Biochemist: A methionine flanked by aromatic rings sits in the middle of this site, on a phage tail assembly chaperone-like domain-containing protein from Gammaproteobacteria.

The target, possibly one domain of that protein, is: MIKAEYYGSKESEEYQVFLENYWGMVRQKRDELIAKTDWTQVPDVPLTESKKTEFANYRQSLRDIPQNYSHPDDIVWPDMPAEA

The starting minibinder, which takes all the edits, is: STIVLTLNEDGKTLTLTQKRGKTTNTKTADRSGDPSAIRRIRNFLLIFLVVQGQDEALEAARKIFEKNDDDLEKALIAALKELGKKYDIVVTIN

The predicted pose of the binder on its target:
Amino acid sequence: MIKAEYYGSKESEEYQVFLENYWGMVRQKRDELIAKTDWTQVPDVPLTESKKTEFANYRQSLRDIPQNYSHPDDIVWPDMPAEA
Amino acid sequence: STIVLTLNEDGKTLTLTQKRGKTTNTKTADRSGDPSAIRRIRNFLLIFLVVQGQDEALEAARKIFEKNDDDLEKALIAALKELGKKYDIVVTIN
Repeated sequence: MIKAEYYGSKESEEYQVFLENYWGMVRQKRDELIAKTDWTQVPDVPLTESKKTEFANYRQSLRDIPQNYSHPDDIVWPDMPAEA
Repeated sequence: STIVLTLNEDGKTLTLTQKRGKTTNTKTADRSGDPSAIRRIRNFLLIFLVVQGQDEALEAARKIFEKNDDDLEKALIAALKELGKKYDIVVTIN
């Protein structure tokens, strides 16, 4: 966690810029994690239906991060499913 | 994909660049100006470490900034050198 003293009060412009940058990096990580699982979404992927569902749920959990968390410090990143 | 931190200086500015695959994110500070610009580069580095889940690297960097609170530019350079030596983070200082 980044200490509050580094970015000022929550009503300041400095805090708003800090928070925008923070969410920007969160979105970069989310997009890369989603992309790492694109292989699971092709029609002929050799996965069970249960595994396809696990990866779909993981991908949706990642997409929902900006909606489910009001502050990036509270994010609990989901674990990528095992392939087997 | 590899995440690379690059610190460049041109005598008047400091620029910290974060590269993730094809995406580039950059923060630049005027070295002769308002210290708030250098604080923004420190915050950029700390955000990067938090988002990467590099908790040990984050704590190490934070200690360096606390110990060198009178020369933030020197602290930034020291923190980046530490990250490149001891943590799984690719760091280049030019």

Structural biologist: That is target Met25, and the binder's first helix lies against it. All structures and effects on binding here come from computed predictions, not experiments.

Biochemist: What do Ile47→Lys and Arg62→Lys do in the first round?

Structural biologist: Predicted binding is greatly reduced, with no reliable placement of the binder. Ile47, on the first helix, nestles among target Ile2, Phe18, Asn21, Tyr22 and Met25. Burying a charge there is probably costly, though the second helix also changes where Arg62 meets target Met1 and Lys3.

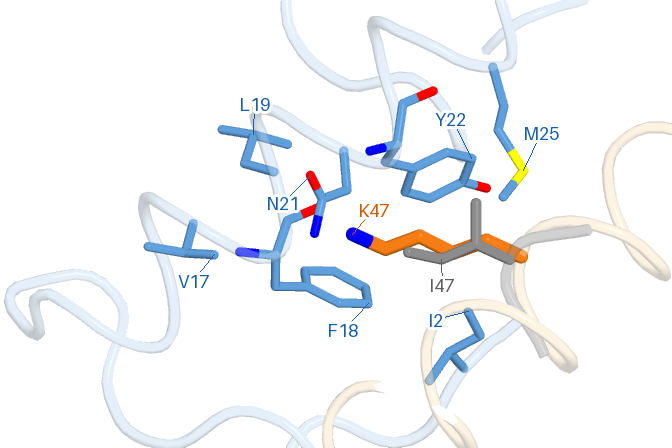
Ile47→Lys is overlaid on the earlier pose, with the old side chain gray, the new one orange, and target residues including Phe18, Tyr22 and Met25 blue. Throughout, dashed lines are the polar contacts of just the one model drawn; the discussion ignores those that don't recur across predictions.

Biochemist: What about Ser1→Gly, Arg20→Ser, Lys27→Ile and Val51→Phe?

Structural biologist: They rank far worse, leaving the docking uncertain. Val51 fits against target Tyr22, Met25, Val26 and Lys29, where a ring may be too large. The side chains of Ser1 and Arg20, both polar partners of target Glu32, go too.

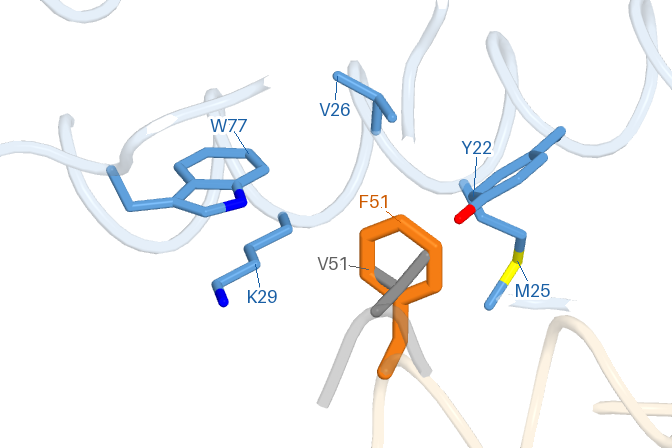
Val51→Phe is shown with target Tyr22, Met25, Val26 and Lys29.

Biochemist: And Arg20→Ser with Leu46→Pro?

Structural biologist: That also ranks far worse, without a dependable complex. Leu46 covers target Ile2 and Tyr6, and proline probably distorts its helix, while serine cannot keep Arg20's salt bridge to target Glu32.

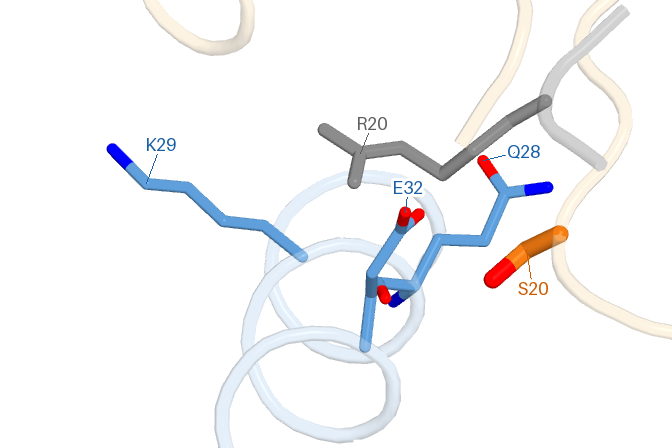
Arg20→Ser is overlaid on the earlier pose beside target Gln28, Lys29 and Glu32.

Biochemist: How do Arg20→Ala, Ile38→Leu, Val50→His and Asn94→Gln fare?

Structural biologist: Predicted binding drops sharply, and the geometry is unresolved. Ile38 and Asn94 have no consistent target partners, so suspicion falls on removing Arg20's salt bridge, or on histidine fitting poorly where Val50 meets target Ile2 and Tyr22.

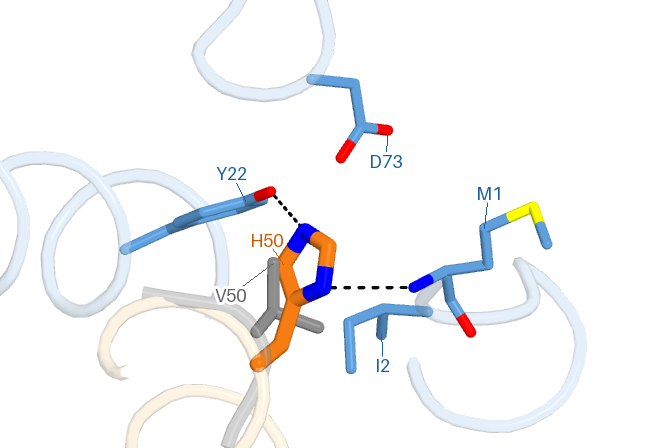
Val50→His appears with target Met1, Ile2, Tyr22 and Asp73.

Biochemist: What of Asn43→Phe, Phe44→Met, Ile47→Tyr and Val50→Ile?

Structural biologist: The variant ranks far worse and cannot be placed with confidence. Phenylalanine cannot reproduce Asn43's hydrogen bond to the target Tyr6 backbone, Phe44's ring no longer covers target Met25, and tyrosine may crowd Ile47's niche. The edits' effects cannot be separated.

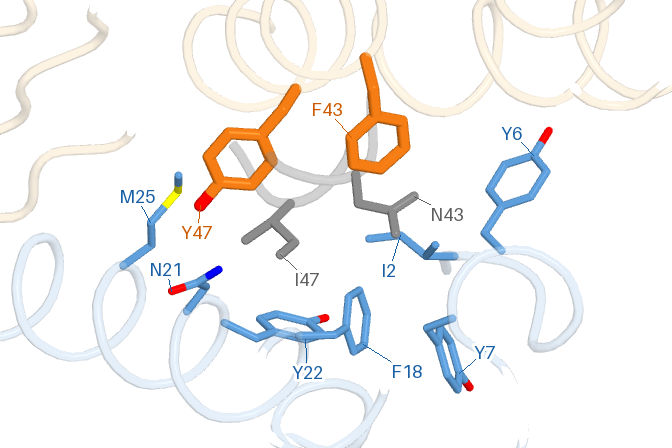
Ile47→Tyr and Asn43→Phe are overlaid on the earlier pose near target Tyr6, Phe18, Tyr22 and Met25.

Biochemist: Next come Asn8→Glu, Lys22→Asn, Thr23→Asn and Arg62→Gln.

Structural biologist: Predicted binding is improved, and all four enter the parent sequence, the base for further edits. Gln62 keeps the hydrogen bond to the target Met1 backbone, adds one to the target Lys3 backbone and reaches target Tyr6. It also removes a positive charge beside that lysine, plausibly easing repulsion. On the third strand, Asn23 stays against target Gln28 and adds a hydrogen bond to target Glu32. Positions 8 and 22 make no lasting contact, but no edit is isolated.

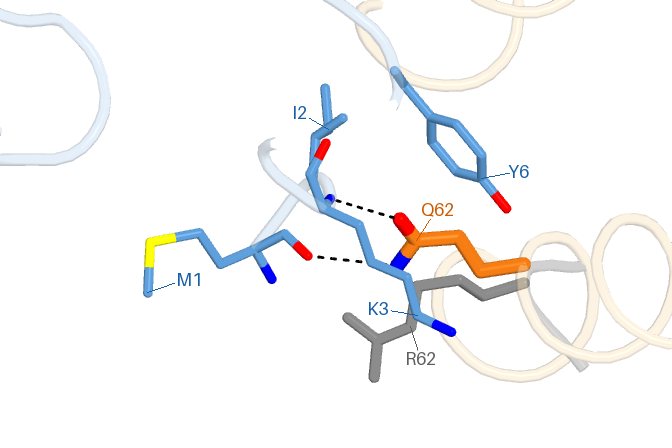
Arg62→Gln is shown with target Met1, Ile2, Lys3 and Tyr6.

Biochemist: What follows from Gly21→Tyr and Arg42→Ile?

Structural biologist: They rank far worse than the new parent sequence. Tyr21 reaches from a loop to target Glu32, but Ile42, on the first helix, loses arginine's packing and backbone hydrogen bond with target Tyr6. That loss may dominate.

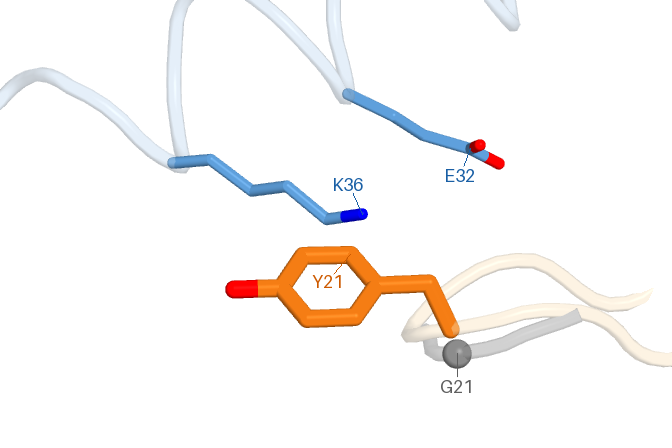
Gly21→Tyr appears beside target Glu32 and Lys36.

Biochemist: And Asn25→Asp with Ile47→Val?

Structural biologist: Predicted binding is reduced. Asp25 preserves the third strand's hydrogen bond to target Gln28, while Val47 stays in the hydrophobic patch, trading target Asn21 for Ile2. These contacts don't clearly explain the decline.

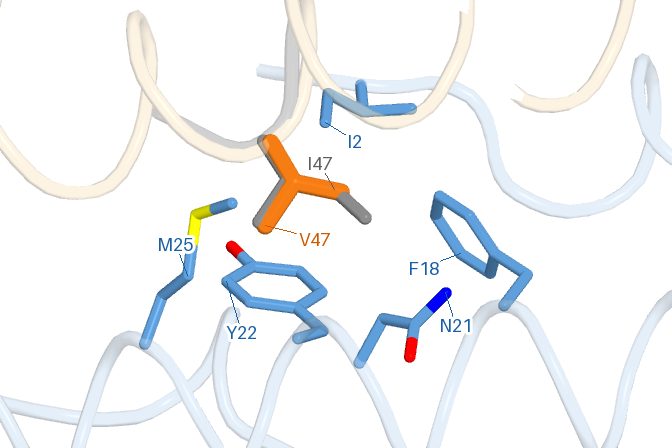
Ile47→Val is shown among target Ile2, Phe18, Asn21, Tyr22 and Met25.

Biochemist: How does the round with Leu46→Phe and Val51→Tyr go?

Structural biologist: It ranks far worse, with no trustworthy arrangement. Both edits put rings where aliphatic side chains already meet the target, at Ile2 and Tyr6 and around Tyr22, so crowding is plausible.

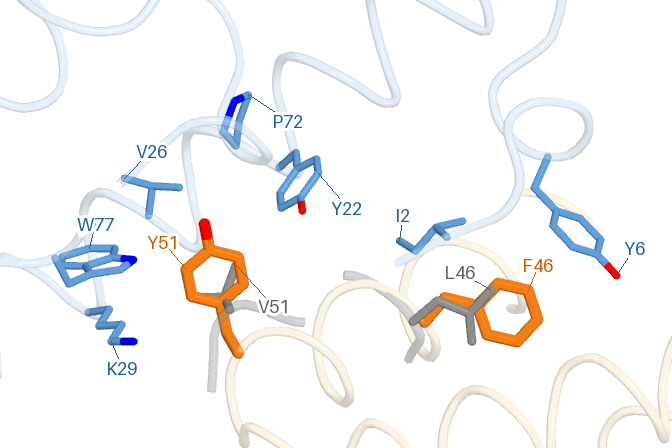
Val51→Tyr and Leu46→Phe appear with target Ile2, Tyr6, Tyr22, Val26 and Lys29.

Biochemist: What about Ser1→Asn and Leu58→Glu?

Structural biologist: The pair ranks worse. Asn1 only grazes target Glu32 and Lys36. On the second helix, Glu58 replaces leucine's packing against target Met1 with a hydrogen bond to its backbone, perhaps a poor exchange for nonpolar contact. Binder Asn43 and Ile47 also lose touch with target Phe18 and Asn21, respectively.

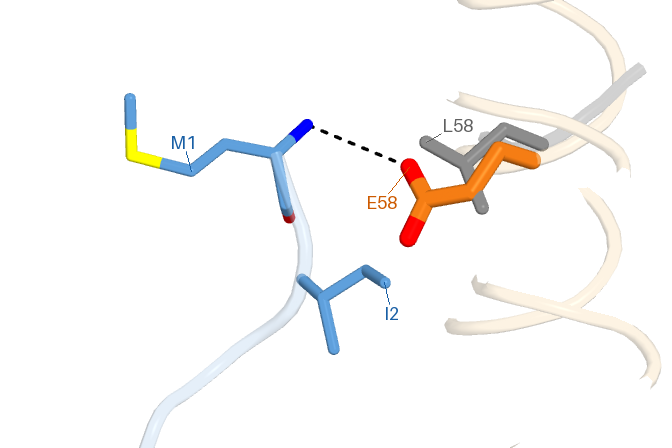
Leu58→Glu is shown beside target Met1 and Ile2.

Biochemist: And Asn23→Gln, Lys27→Leu, Leu46→Pro and Phe65→Met?

Structural biologist: Predicted binding is much reduced, and the docking is unclear. Proline within the helix is again the main suspect, although lengthening Asn23 could upset its bond to target Glu32. Lys27 and Phe65 only skim the target in the parent sequence.

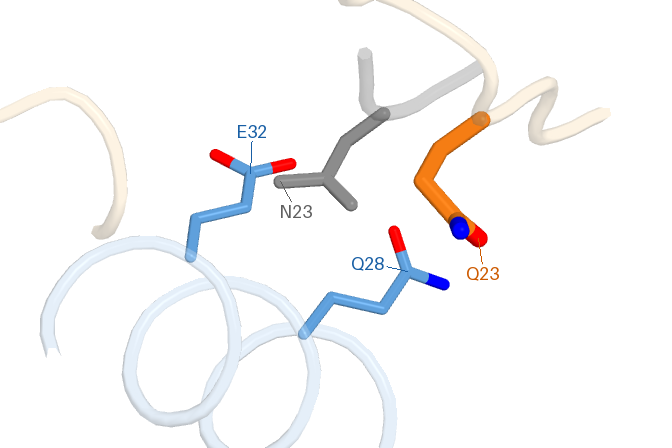
Asn23→Gln appears with target Gln28 and Glu32.

Biochemist: What happens with Phe44→Ile, Ile47→Asn, Val51→Asp and Gln62→Leu?

Structural biologist: They rank far worse, yielding no credible complex. Asn47 and Asp51 offer polar groups to the greasy surface around target Met25, while Leu62 cannot make glutamine's hydrogen bonds. Both mismatches probably matter.

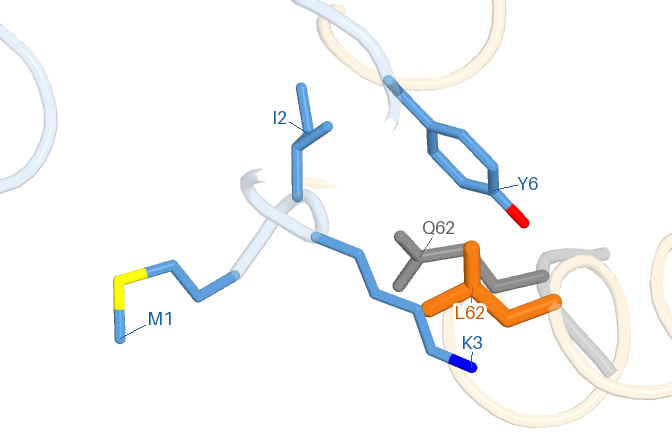
Gln62→Leu is overlaid on the earlier pose near target Met1, Ile2, Lys3 and Tyr6.

Biochemist: How about Asn25→Arg, Leu46→Ala, Val51→Phe and Gln62→Glu?

Structural biologist: Predicted binding falls steeply, and the new contacts are too uncertain to read. Alanine would cover less of target Ile2 and Tyr6, phenylalanine may overfill Val51's space, and the other edits alter hydrogen-bonding partners of target Gln28 and the target's N-terminal backbone.

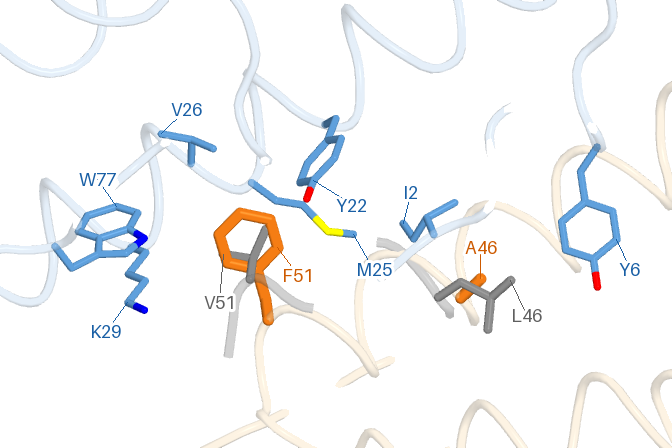
Val51→Phe and Leu46→Ala are shown with target Ile2, Tyr6, Tyr22, Met25 and Val26.

Biochemist: Then Asn23→Arg, Arg42→Val, Leu46→Val and Val51→Trp?

Structural biologist: That round ranks far worse, with no settled placement. Two side chains that meet target Tyr6 shrink to valine, which favors helices less, and tryptophan is probably too bulky at position 51.

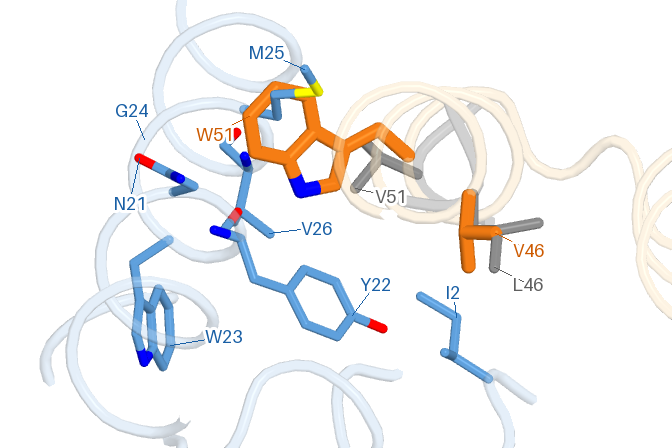
Val51→Trp and Leu46→Val are overlaid on the earlier pose beside target Ile2, Tyr22, Met25 and Val26.

Biochemist: What do Gly21→Asp and Val50→Lys do?

Structural biologist: They rank better, and both join the parent sequence. Where glycine has no steady partner, Asp21 forms a salt bridge with target Lys36, despite lying near negatively charged target Glu32. Lys50 keeps valine's contacts with target Ile2 and Tyr22, presumably through its hydrocarbon stem. Binder Asn23 gains a hydrogen bond to the target Gln28 backbone, and binder Leu58 moves from target Met1 to Ile2. The salt bridge may explain the gain, but neither edit appears alone.

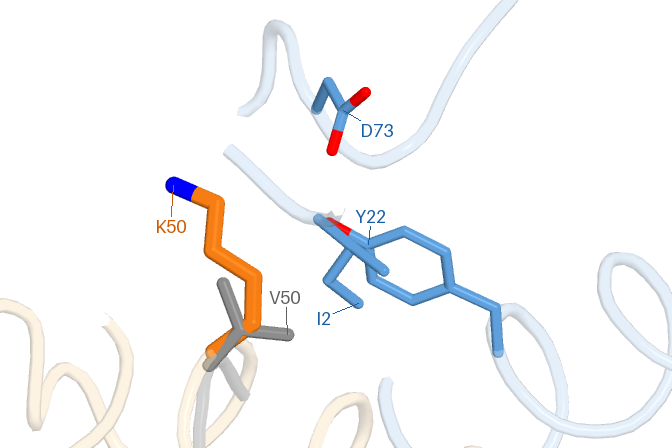
Val50→Lys appears with target Ile2, Tyr22 and Asp73.

Biochemist: And Asn23→Ile, Arg42→Pro, Gln52→Met and Glu59→Ser?

Structural biologist: Predicted binding is greatly reduced. Positions 23 and 42 lose their hold on target Gln28 and Tyr6, the binder shifts, and Asp21's salt bridge disappears. New contacts, including Met52 against target Lys29, apparently don't compensate.

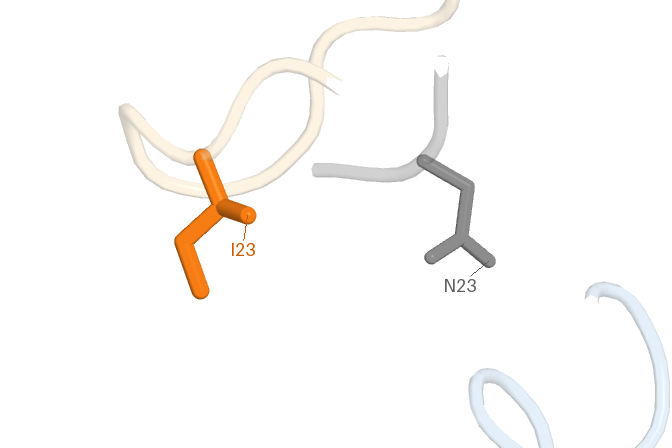
Asn23→Ile is shown with the old binder overlaid on the new pose and no target residue close enough to draw.

Biochemist: Which design ranks best overall?

Structural biologist: The one carrying Asn8→Glu, Gly21→Asp, Lys22→Asn, Thr23→Asn, Val50→Lys and Arg62→Gln. It ranks far better than the start, with a confidently predicted interface.

Its sequence is: STIVLTLEEDGKTLTLTQKRDNNTNTKTADRSGDPSAIRRIRNFLLIFLKVQGQDEALEAAQKIFEKNDDDLEKALIAALKELGKKYDIVVTIN

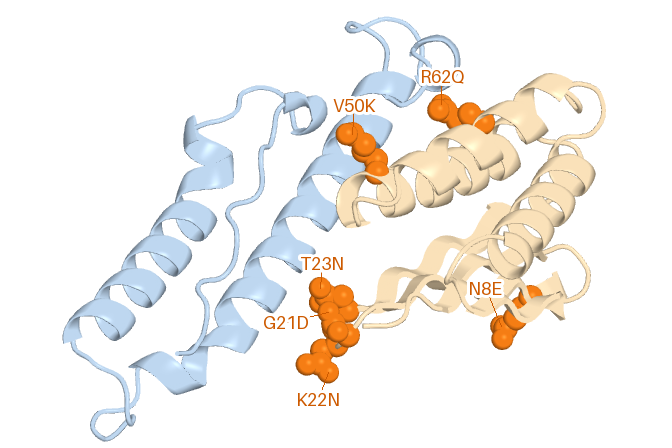
The whole final complex shows the target in pale blue and the binder in pale orange, with side chains that differ from the start as orange spheres.

Biochemist: So what does this target want from a binder?

Structural biologist: The predictions favor an intact helix with aliphatic side chains of modest size: Leu46 against target Ile2 and Tyr6, and Ile47 and Val51 around target Tyr22 and Met25. Binder Phe44 and Phe48 also cover that methionine, and position 50 accepts lysine.

Around this core they favor polar partners: Arg42 and Asn43 for the target Tyr6 backbone, neutral Gln62 for the target's N-terminal backbone, Asn23 and Asn25 for target Gln28, and Asp21 for target Lys36. Because the edits come in groups, these preferences are inferences. On that basis, avoid proline in the first helix, rings at position 51, charged or polar groups at 47 and 51, and hydrophobic replacements for the surrounding hydrogen bonders.